# Designing a minibinder against nucleoid-associated protein IPM51_12750

The binder covers a mostly helical surface, where methionines, leucines and alanines form a greasy patch bordered by charged side chains. It belongs to IPM51_12750, a nucleoid-associated protein from Bacteroidota.

Target sequence: MLGKMGDMYAKLKEAKKLADEIKNKLEQTLVEGEAASGDIKVQVNGNRKVLSVTIASAVQHGDKIFLEENIVKALNEALIKAEKLNEEEMKKAAGGILPGFS

Starting binder, 79 residues: DSEQAKRLIEALREIKKEVKESRDSSEFKFYAEIAKEFKKEVKKEEEEEDEGDDEEREALYEEALELLDELLDILDDSQ

The two are predicted to dock like this:
Amino acid sequence: MLGKMGDMYAKLKEAKKLADEIKNKLEQTLVEGEAASGDIKVQVNGNRKVLSVTIASAVQHGDKIFLEENIVKALNEALIKAEKLNEEEMKKAAGGILPGFS
Amino acid sequence: DSEQAKRLIEALREIKKEVKESRDSSEFKFYAEIAKEFKKEVKKEEEEEDEGDDEEREALYEEALELLDELLDILDDSQ
């Protein structure tokens, strides 16, 4: 039987492994943000890496400021979704490791 | 007992190094919750074993608390 410090070491080691596993899972998980009624779409992964931007032809040839503002809007929506997903996964994992989190 | 404390200290040092290199705010929150709980437990353990005990063990508890405080400072500054 490990002492209290040994219990903490085992939990910390488990926590590190679980955090690494979640990061690998989120790398493969896609989320999407959109703007301009779906004419601008941005895909990011769960680790907040931007993967693609898609722009409909009509918007591509339109007003420059409108295009730029809606790209930012779609990107921020995608990043917020990715952050929320990451936080949910990490919080769930922490609750499973530490007593009193659940 | 002293051996397990040394293992905990080494693990905390590795996490501190990774956190300093990483800029992932969600990972910071994960380790912050764990560090807060560990600091509470180390302080409780130190109080229970305060009298007449091994100077090496007391030094290890103090080192663990210092590392936890440093880790929490890094995580707080990264937000």

All structures and binding effects here are computed, not measured. Each mutant is compared with the working design, the best so far. Residues belong to the binder unless marked as the target's.

## Tryptophan in place of Leu8, isoleucine in place of Leu12, arginine in place of Glu41

The modelled interaction gets weaker. Leu8, in helix 1, originally nestles against target Met5, Met8 and Tyr9, Leu12 meets target Leu12, and Glu41 pairs with target Lys4. The mutant cannot be placed reliably, so crowding by tryptophan is only a guess.

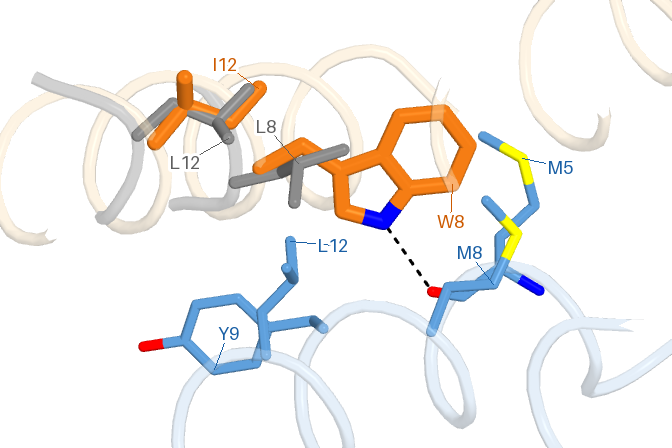
Tryptophan at 8 and isoleucine at 12 near target Met5, Met8, Tyr9 and Leu12, with old side chains gray, new ones orange and the target blue. Each close-up shows one of several predicted models, with close polar atoms joined by dashes; the text goes by what most predictions agree on, which may be fewer bonds.

## Aspartate in place of Glu27, glutamate in place of Tyr31

The predicted effect is strongly negative, and the binder's position becomes uncertain. In helix 2, aspartate may fall short of Glu27's salt bridge to target Lys23, while glutamate puts charge where Tyr31 grazed target Ala19.

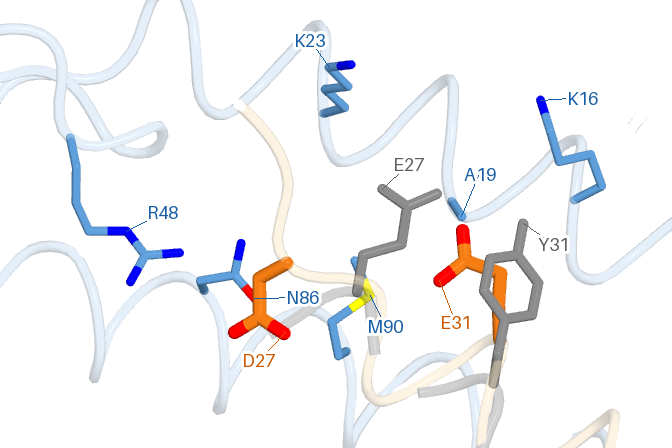
Aspartate at 27 and glutamate at 31 near target Lys16, Ala19 and Lys23.

## Glutamine in place of Ser25, tryptophan in place of Ile34

This pair is predicted to be damaging, with no dependable binding geometry. Ser25 only brushed target Arg48 and Glu83, whereas Ile34 rested on target Leu98, where tryptophan may be too bulky.

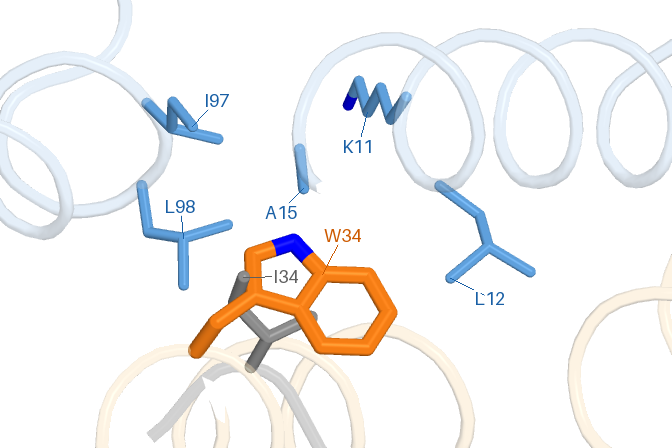
Tryptophan at 34 near target Ala15, Ile97 and Leu98.

## Asparagine in place of Asp1, leucine in place of Glu37, alanine in place of Glu45

These swaps are predicted to be tolerated, without clear gain. Leucine settles against target Leu98 and Phe101, alanine keeps the contact with target Lys4, and residue 1 stays peripheral. The extra packing brings no net benefit, so the starting design stays.

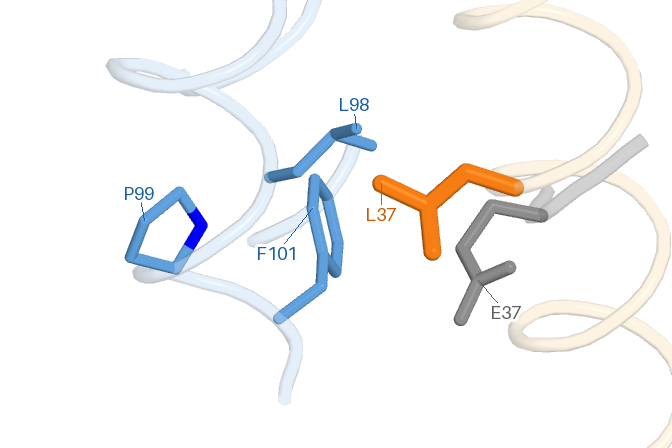
Leucine at 37 near target Leu98, Pro99 and Phe101.

## Serine in place of Gln4, glycine in place of Ala11

The modelled interaction gets stronger, and this becomes the working design. Gln4 lay against target Leu2 and Gly6; serine hydrogen-bonds to that leucine's backbone and touches target Met5. Glycine gives up most of alanine's contact with target Tyr9 and Leu12. Smaller residues may let the helices reseat, since Phe30 now reaches target Ile97.

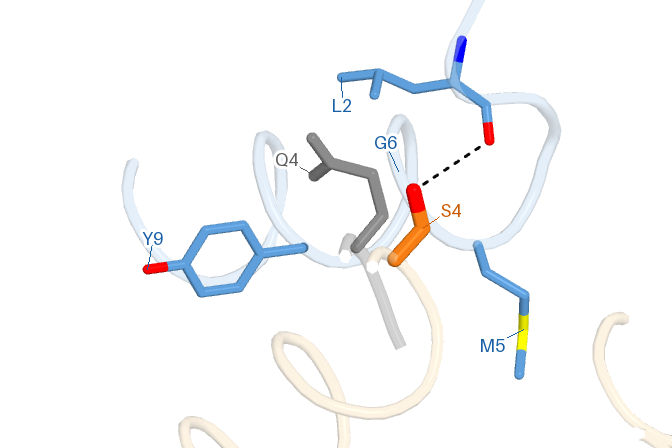
Serine at 4 near target Leu2, Met5 and Gly6.

## Isoleucine in place of Leu8, alanine in place of Ser26, alanine in place of Glu58

Predicted binding weakens sharply, leaving no trustworthy arrangement. Ser26 only skimmed the target and Glu58, in helix 3, had no lasting contact. Suspicion falls on isoleucine, whose branch near the backbone may fit poorly among target Met5, Met8 and Tyr9.

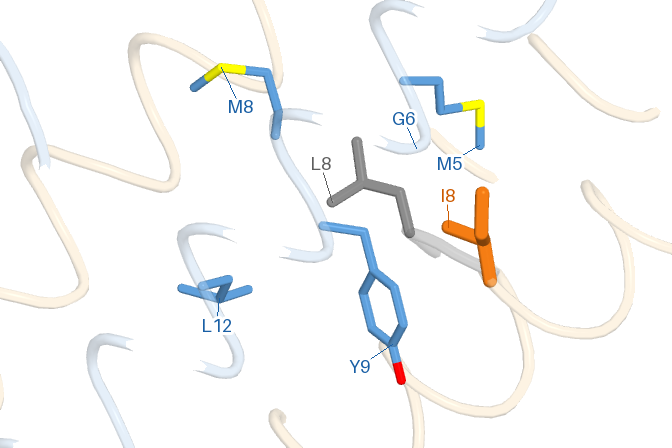
Isoleucine at 8 near target Met5, Met8 and Tyr9.

## Arginine in place of Glu27, lysine in place of Glu41

The predicted effect is neutral, and neither swap is kept. Arginine turns an unfavorable approach to target Asp20 into a salt bridge, but faces like-charged target Lys23, while Glu18 loses its bridge to target Lys16. These changes may cancel. Lysine still leans on target Met8.

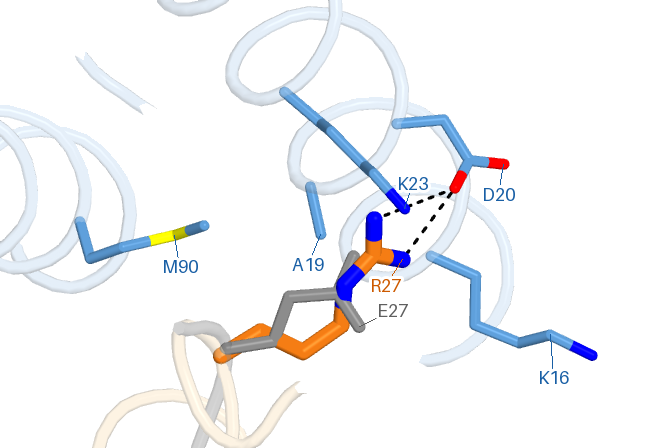
Arginine at 27 between target Asp20 and Lys23.

## Valine in place of Leu8, arginine in place of Lys29, aspartate in place of Glu37

This mutant is predicted to be very damaging, and its placement is unresolved. Shorter side chains may underfill Leu8's site and withdraw Glu37's contact with target Leu98 and Phe101. Arginine could in principle preserve Lys29's bridge to target Glu87.

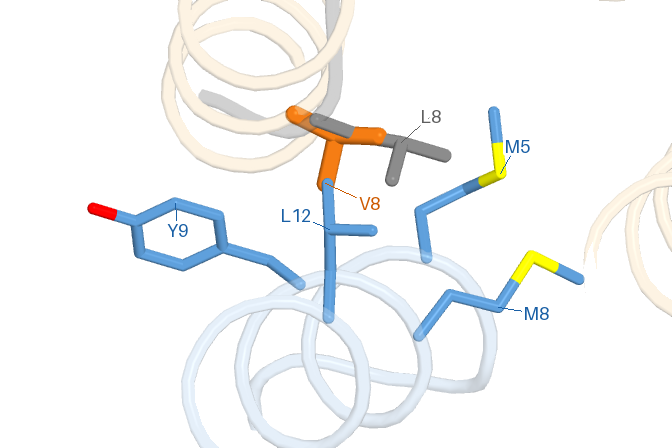
Valine at 8, overlaid on the earlier design's pose, near target Met5, Met8 and Tyr9.

## Glycine in place of Ser26, isoleucine in place of Phe38

The predicted effect is positive, and both swaps carry forward. Where serine made only glancing contact, glycine's backbone hydrogen-bonds to target Asn86, as does Asp24 in the preceding loop. Losing the side chain may allow a closer approach. Isoleucine retains phenylalanine's contacts with target Leu12 and Phe101, though not Met8.

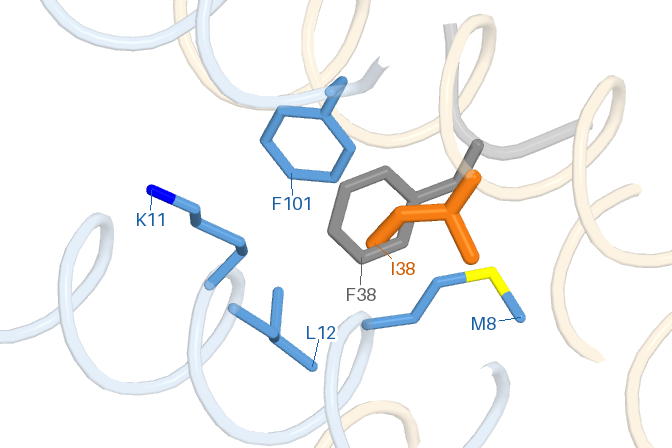
Isoleucine at 38 near target Met8, Leu12 and Phe101.

## Lysine in place of Glu18, tryptophan in place of Asp24, phenylalanine in place of Glu33

The modelled interaction gets much weaker. Lysine trades bridges to target Lys16 and Lys23 for one to target Asp20. Tryptophan lies against target Asn86 without aspartate's hydrogen bond. Phenylalanine adds target Ala94, but Ile34 leaves target Leu98. New hydrophobic contact apparently cannot repay these losses.

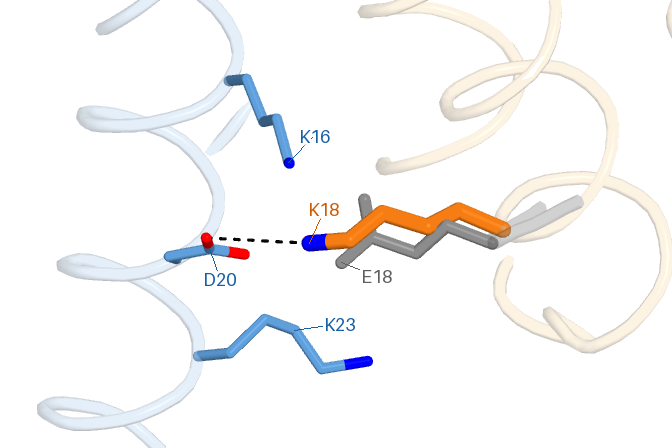
Lysine at 18 near target Lys16, Asp20 and Lys23.

## Alanine in place of Ser25, asparagine in place of Glu37, lysine in place of Ile38

A large loss of binding is predicted, with no reliable docking. Alanine cannot make Ser25's hydrogen bond to target Glu87, and asparagine shortens the side chain beside target Leu98. Lysine brings charge to a greasy site between target Leu12 and Phe101, plausibly the heaviest cost.

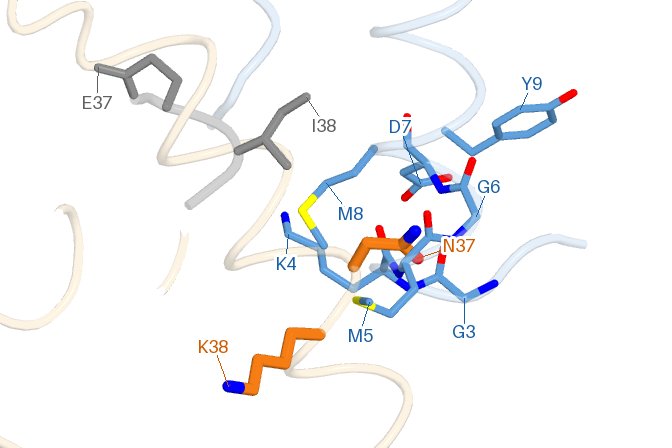
Asparagine at 37 and lysine at 38, overlaid on the earlier design's pose, with target Lys4, Met5, Met8 and Tyr9.

## Asparagine in place of Gly11, aspartate in place of Glu18, leucine in place of Ile34

The combination is predicted to be highly damaging. Leucine keeps target Leu98 and gains target Leu12, but abandons target Ala15, Ile97 and Phe101, suggesting that shape matters here. Aspartate loses the bridge to target Lys23. Asparagine presses on target Tyr9 and Leu12, perhaps displacing helix 1, as Leu8 leaves target Met8.

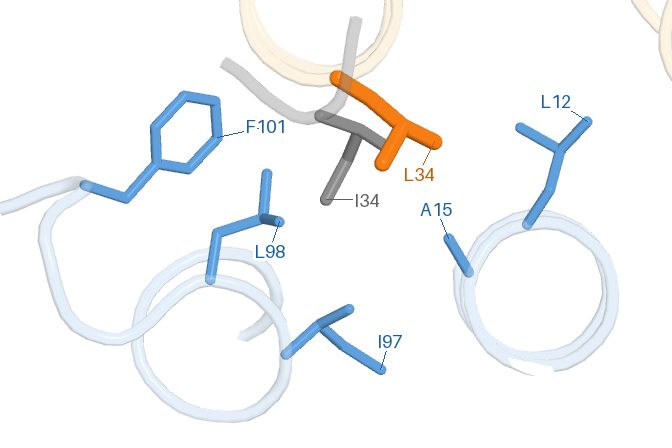
Leucine at 34 near target Leu12, Ala15, Ile97, Leu98 and Phe101.

## Isoleucine in place of Leu8, tyrosine in place of Gly26, methionine in place of Ile34

Modelled binding falls steeply, and no clear complex emerges. Tyrosine may obstruct the backbone's approach to target Asn86, while the other swaps reshape side chains seated on target Met8 and Leu98. Any could be responsible.

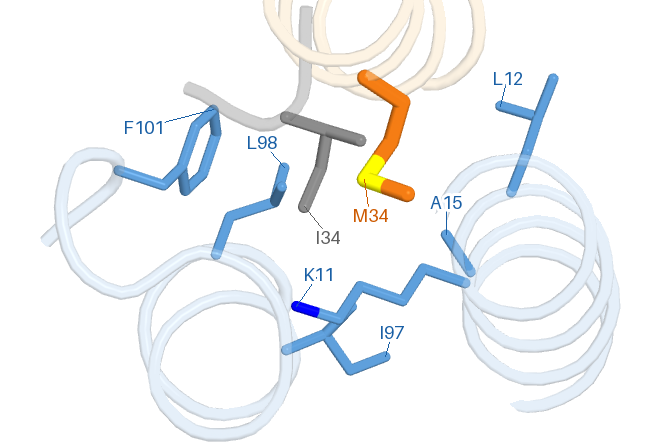
Methionine at 34 near target Ala15, Ile97, Leu98 and Phe101.

## Leucine in place of Ile15, serine in place of Asp24, lysine in place of Glu27

The predicted effect is negative. Serine preserves the hydrogen bond to target Asn86, but leucine loosens the contact with target Leu12. Lysine keeps target Met90, yet both it and Glu18 now lack bridges to target Lys23, a likely cost.

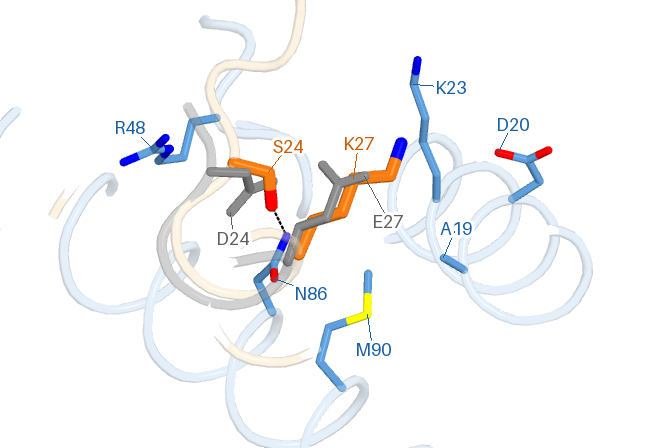
Lysine at 27 and serine at 24 near target Lys23, Asn86 and Met90.

## Alanine in place of Glu33, isoleucine in place of Ala35, valine in place of Glu41

These swaps are predicted to be advantageous and enter the working design. Alanine still touches target Leu98, isoleucine newly brushes target Leu12, and valine adds target Lys4 to glutamate's contact with target Met8. Removing charges beside greasy residues probably helps, and Phe30 regains target Ile97.

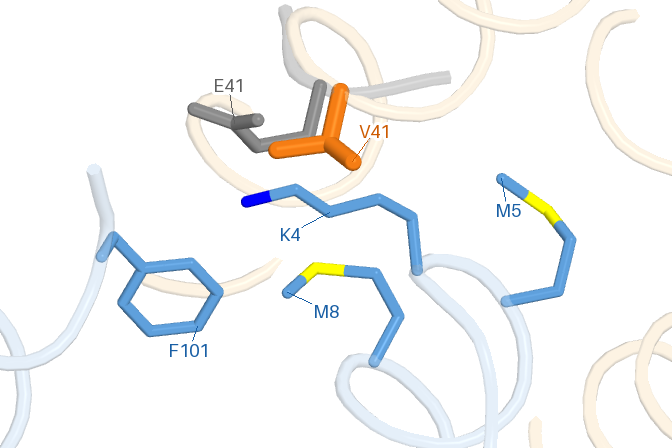
Valine at 41 near target Lys4, Met5, Met8 and Phe101.

## Serine in place of Glu10, phenylalanine in place of Ile38

The modelled interaction gets weaker. Position 10 stays off the target, and phenylalanine meets target Met8, Leu12 and Phe101, as isoleucine now does. Its bulk may shift the binder, because Leu8, Tyr31 and Ala33 lose target Tyr9, Ala19 and Leu98, respectively.

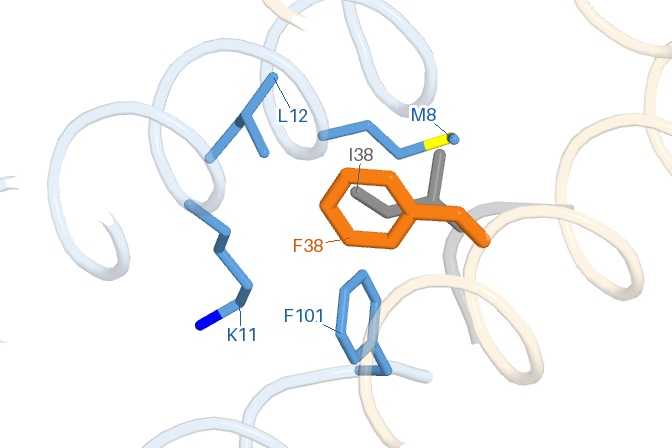
Phenylalanine at 38 near target Met8, Leu12 and Phe101.

## Leucine in place of Phe30, phenylalanine in place of Ile38

Here the predicted effect is severely negative. Phenylalanine at 38 comes with the same lost contacts as before. Leucine keeps target Ala15, Met90, Ala93 and Ala94 but misses Ala19 and Ile97. The deeper drop suggests that Phe30's broad ring matters.

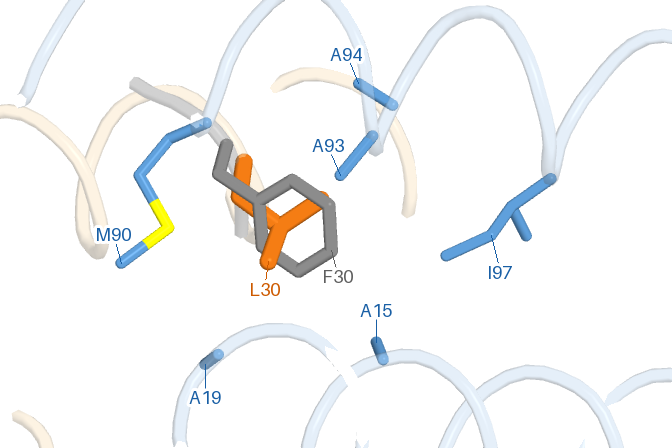
Leucine at 30 among target Ala15, Ala19, Met90, Ala93, Ala94 and Ile97.

## Proline in place of Ala33, tryptophan in place of Val41

The pair is predicted to be damaging. Proline still touches target Leu98 but may distort helix 2. Tryptophan keeps target Met8 and hydrogen-bonds to target Phe101's backbone, yet loses target Lys4, while Ile15 and Tyr31 also shed contacts.

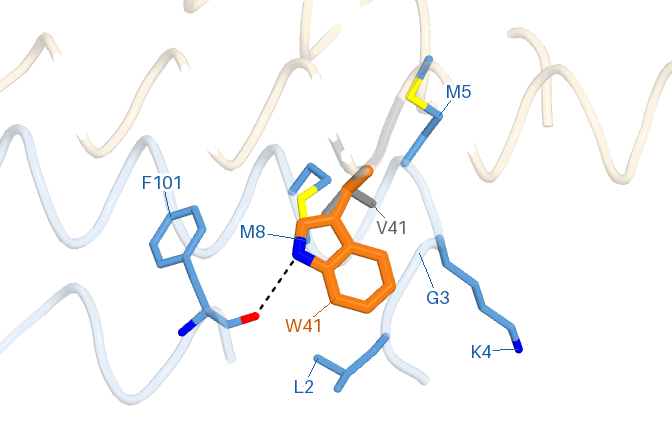
Tryptophan at 41 near target Lys4, Met8 and Phe101.

## Lysine in place of Leu8, glutamate in place of Val41

The modelled interaction becomes far weaker despite new polar bonds. Lysine hydrogen-bonds to target Gly6's backbone and glutamate pairs with target Lys11, but both leave target Met8. Earlier working designs accommodated Glu41, so lysine is the likelier cause.

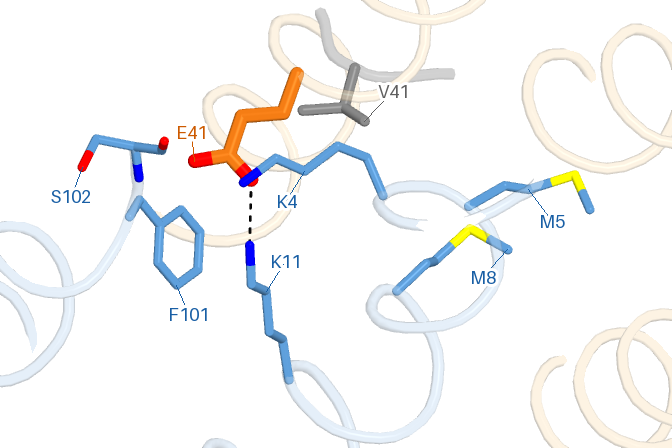
Glutamate at 41 near target Lys4, Met8, Lys11 and Phe101.

## The final design

The best design carries Ser4, Gly11, Gly26, Ala33, Ile35, Ile38 and Val41, and is predicted to bind far better than the start, with a confidently modelled interface.

Final sequence: DSESAKRLIEGLREIKKEVKESRDSGEFKFYAAIIKEIKKVVKKEEEEEDEGDDEEREALYEEALELLDELLDILDDSQ

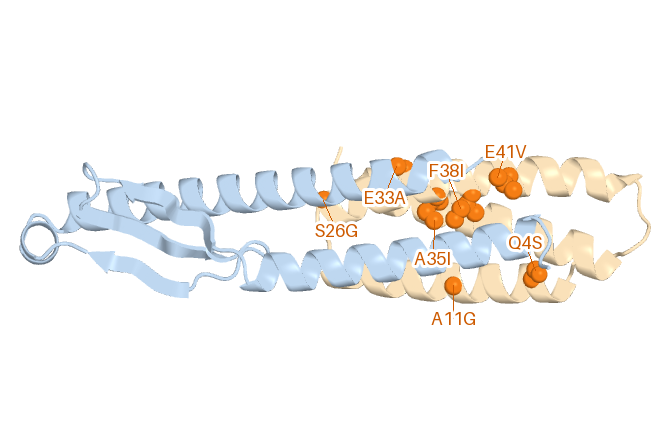
The final complex, with the target pale blue, the binder pale orange and changed side chains as orange spheres.

## What this target wants

The predictions favor a closely fitted hydrophobic center: Leu8 against target Met8 and Tyr9, Phe30 across the patch around target Met90 and Ala94, Ile34 on target Ile97 and Leu98, and Ile38 between target Leu12 and Phe101. Around it they favor small residues at 4, 11, 26 and 33, and valine at 41.

At the rim, they favor glutamates at 18 and 27 for target Lys16 and Lys23, and hydrogen-bonding side chains at 24 and 25 for target Asn86 and Glu87.

They disfavor charge at 8 or 38, extra bulk at tight sites, and even conservative replacements of Leu8, Phe30 or Ile34. Because swaps always came in groups, each single-position preference remains an inference.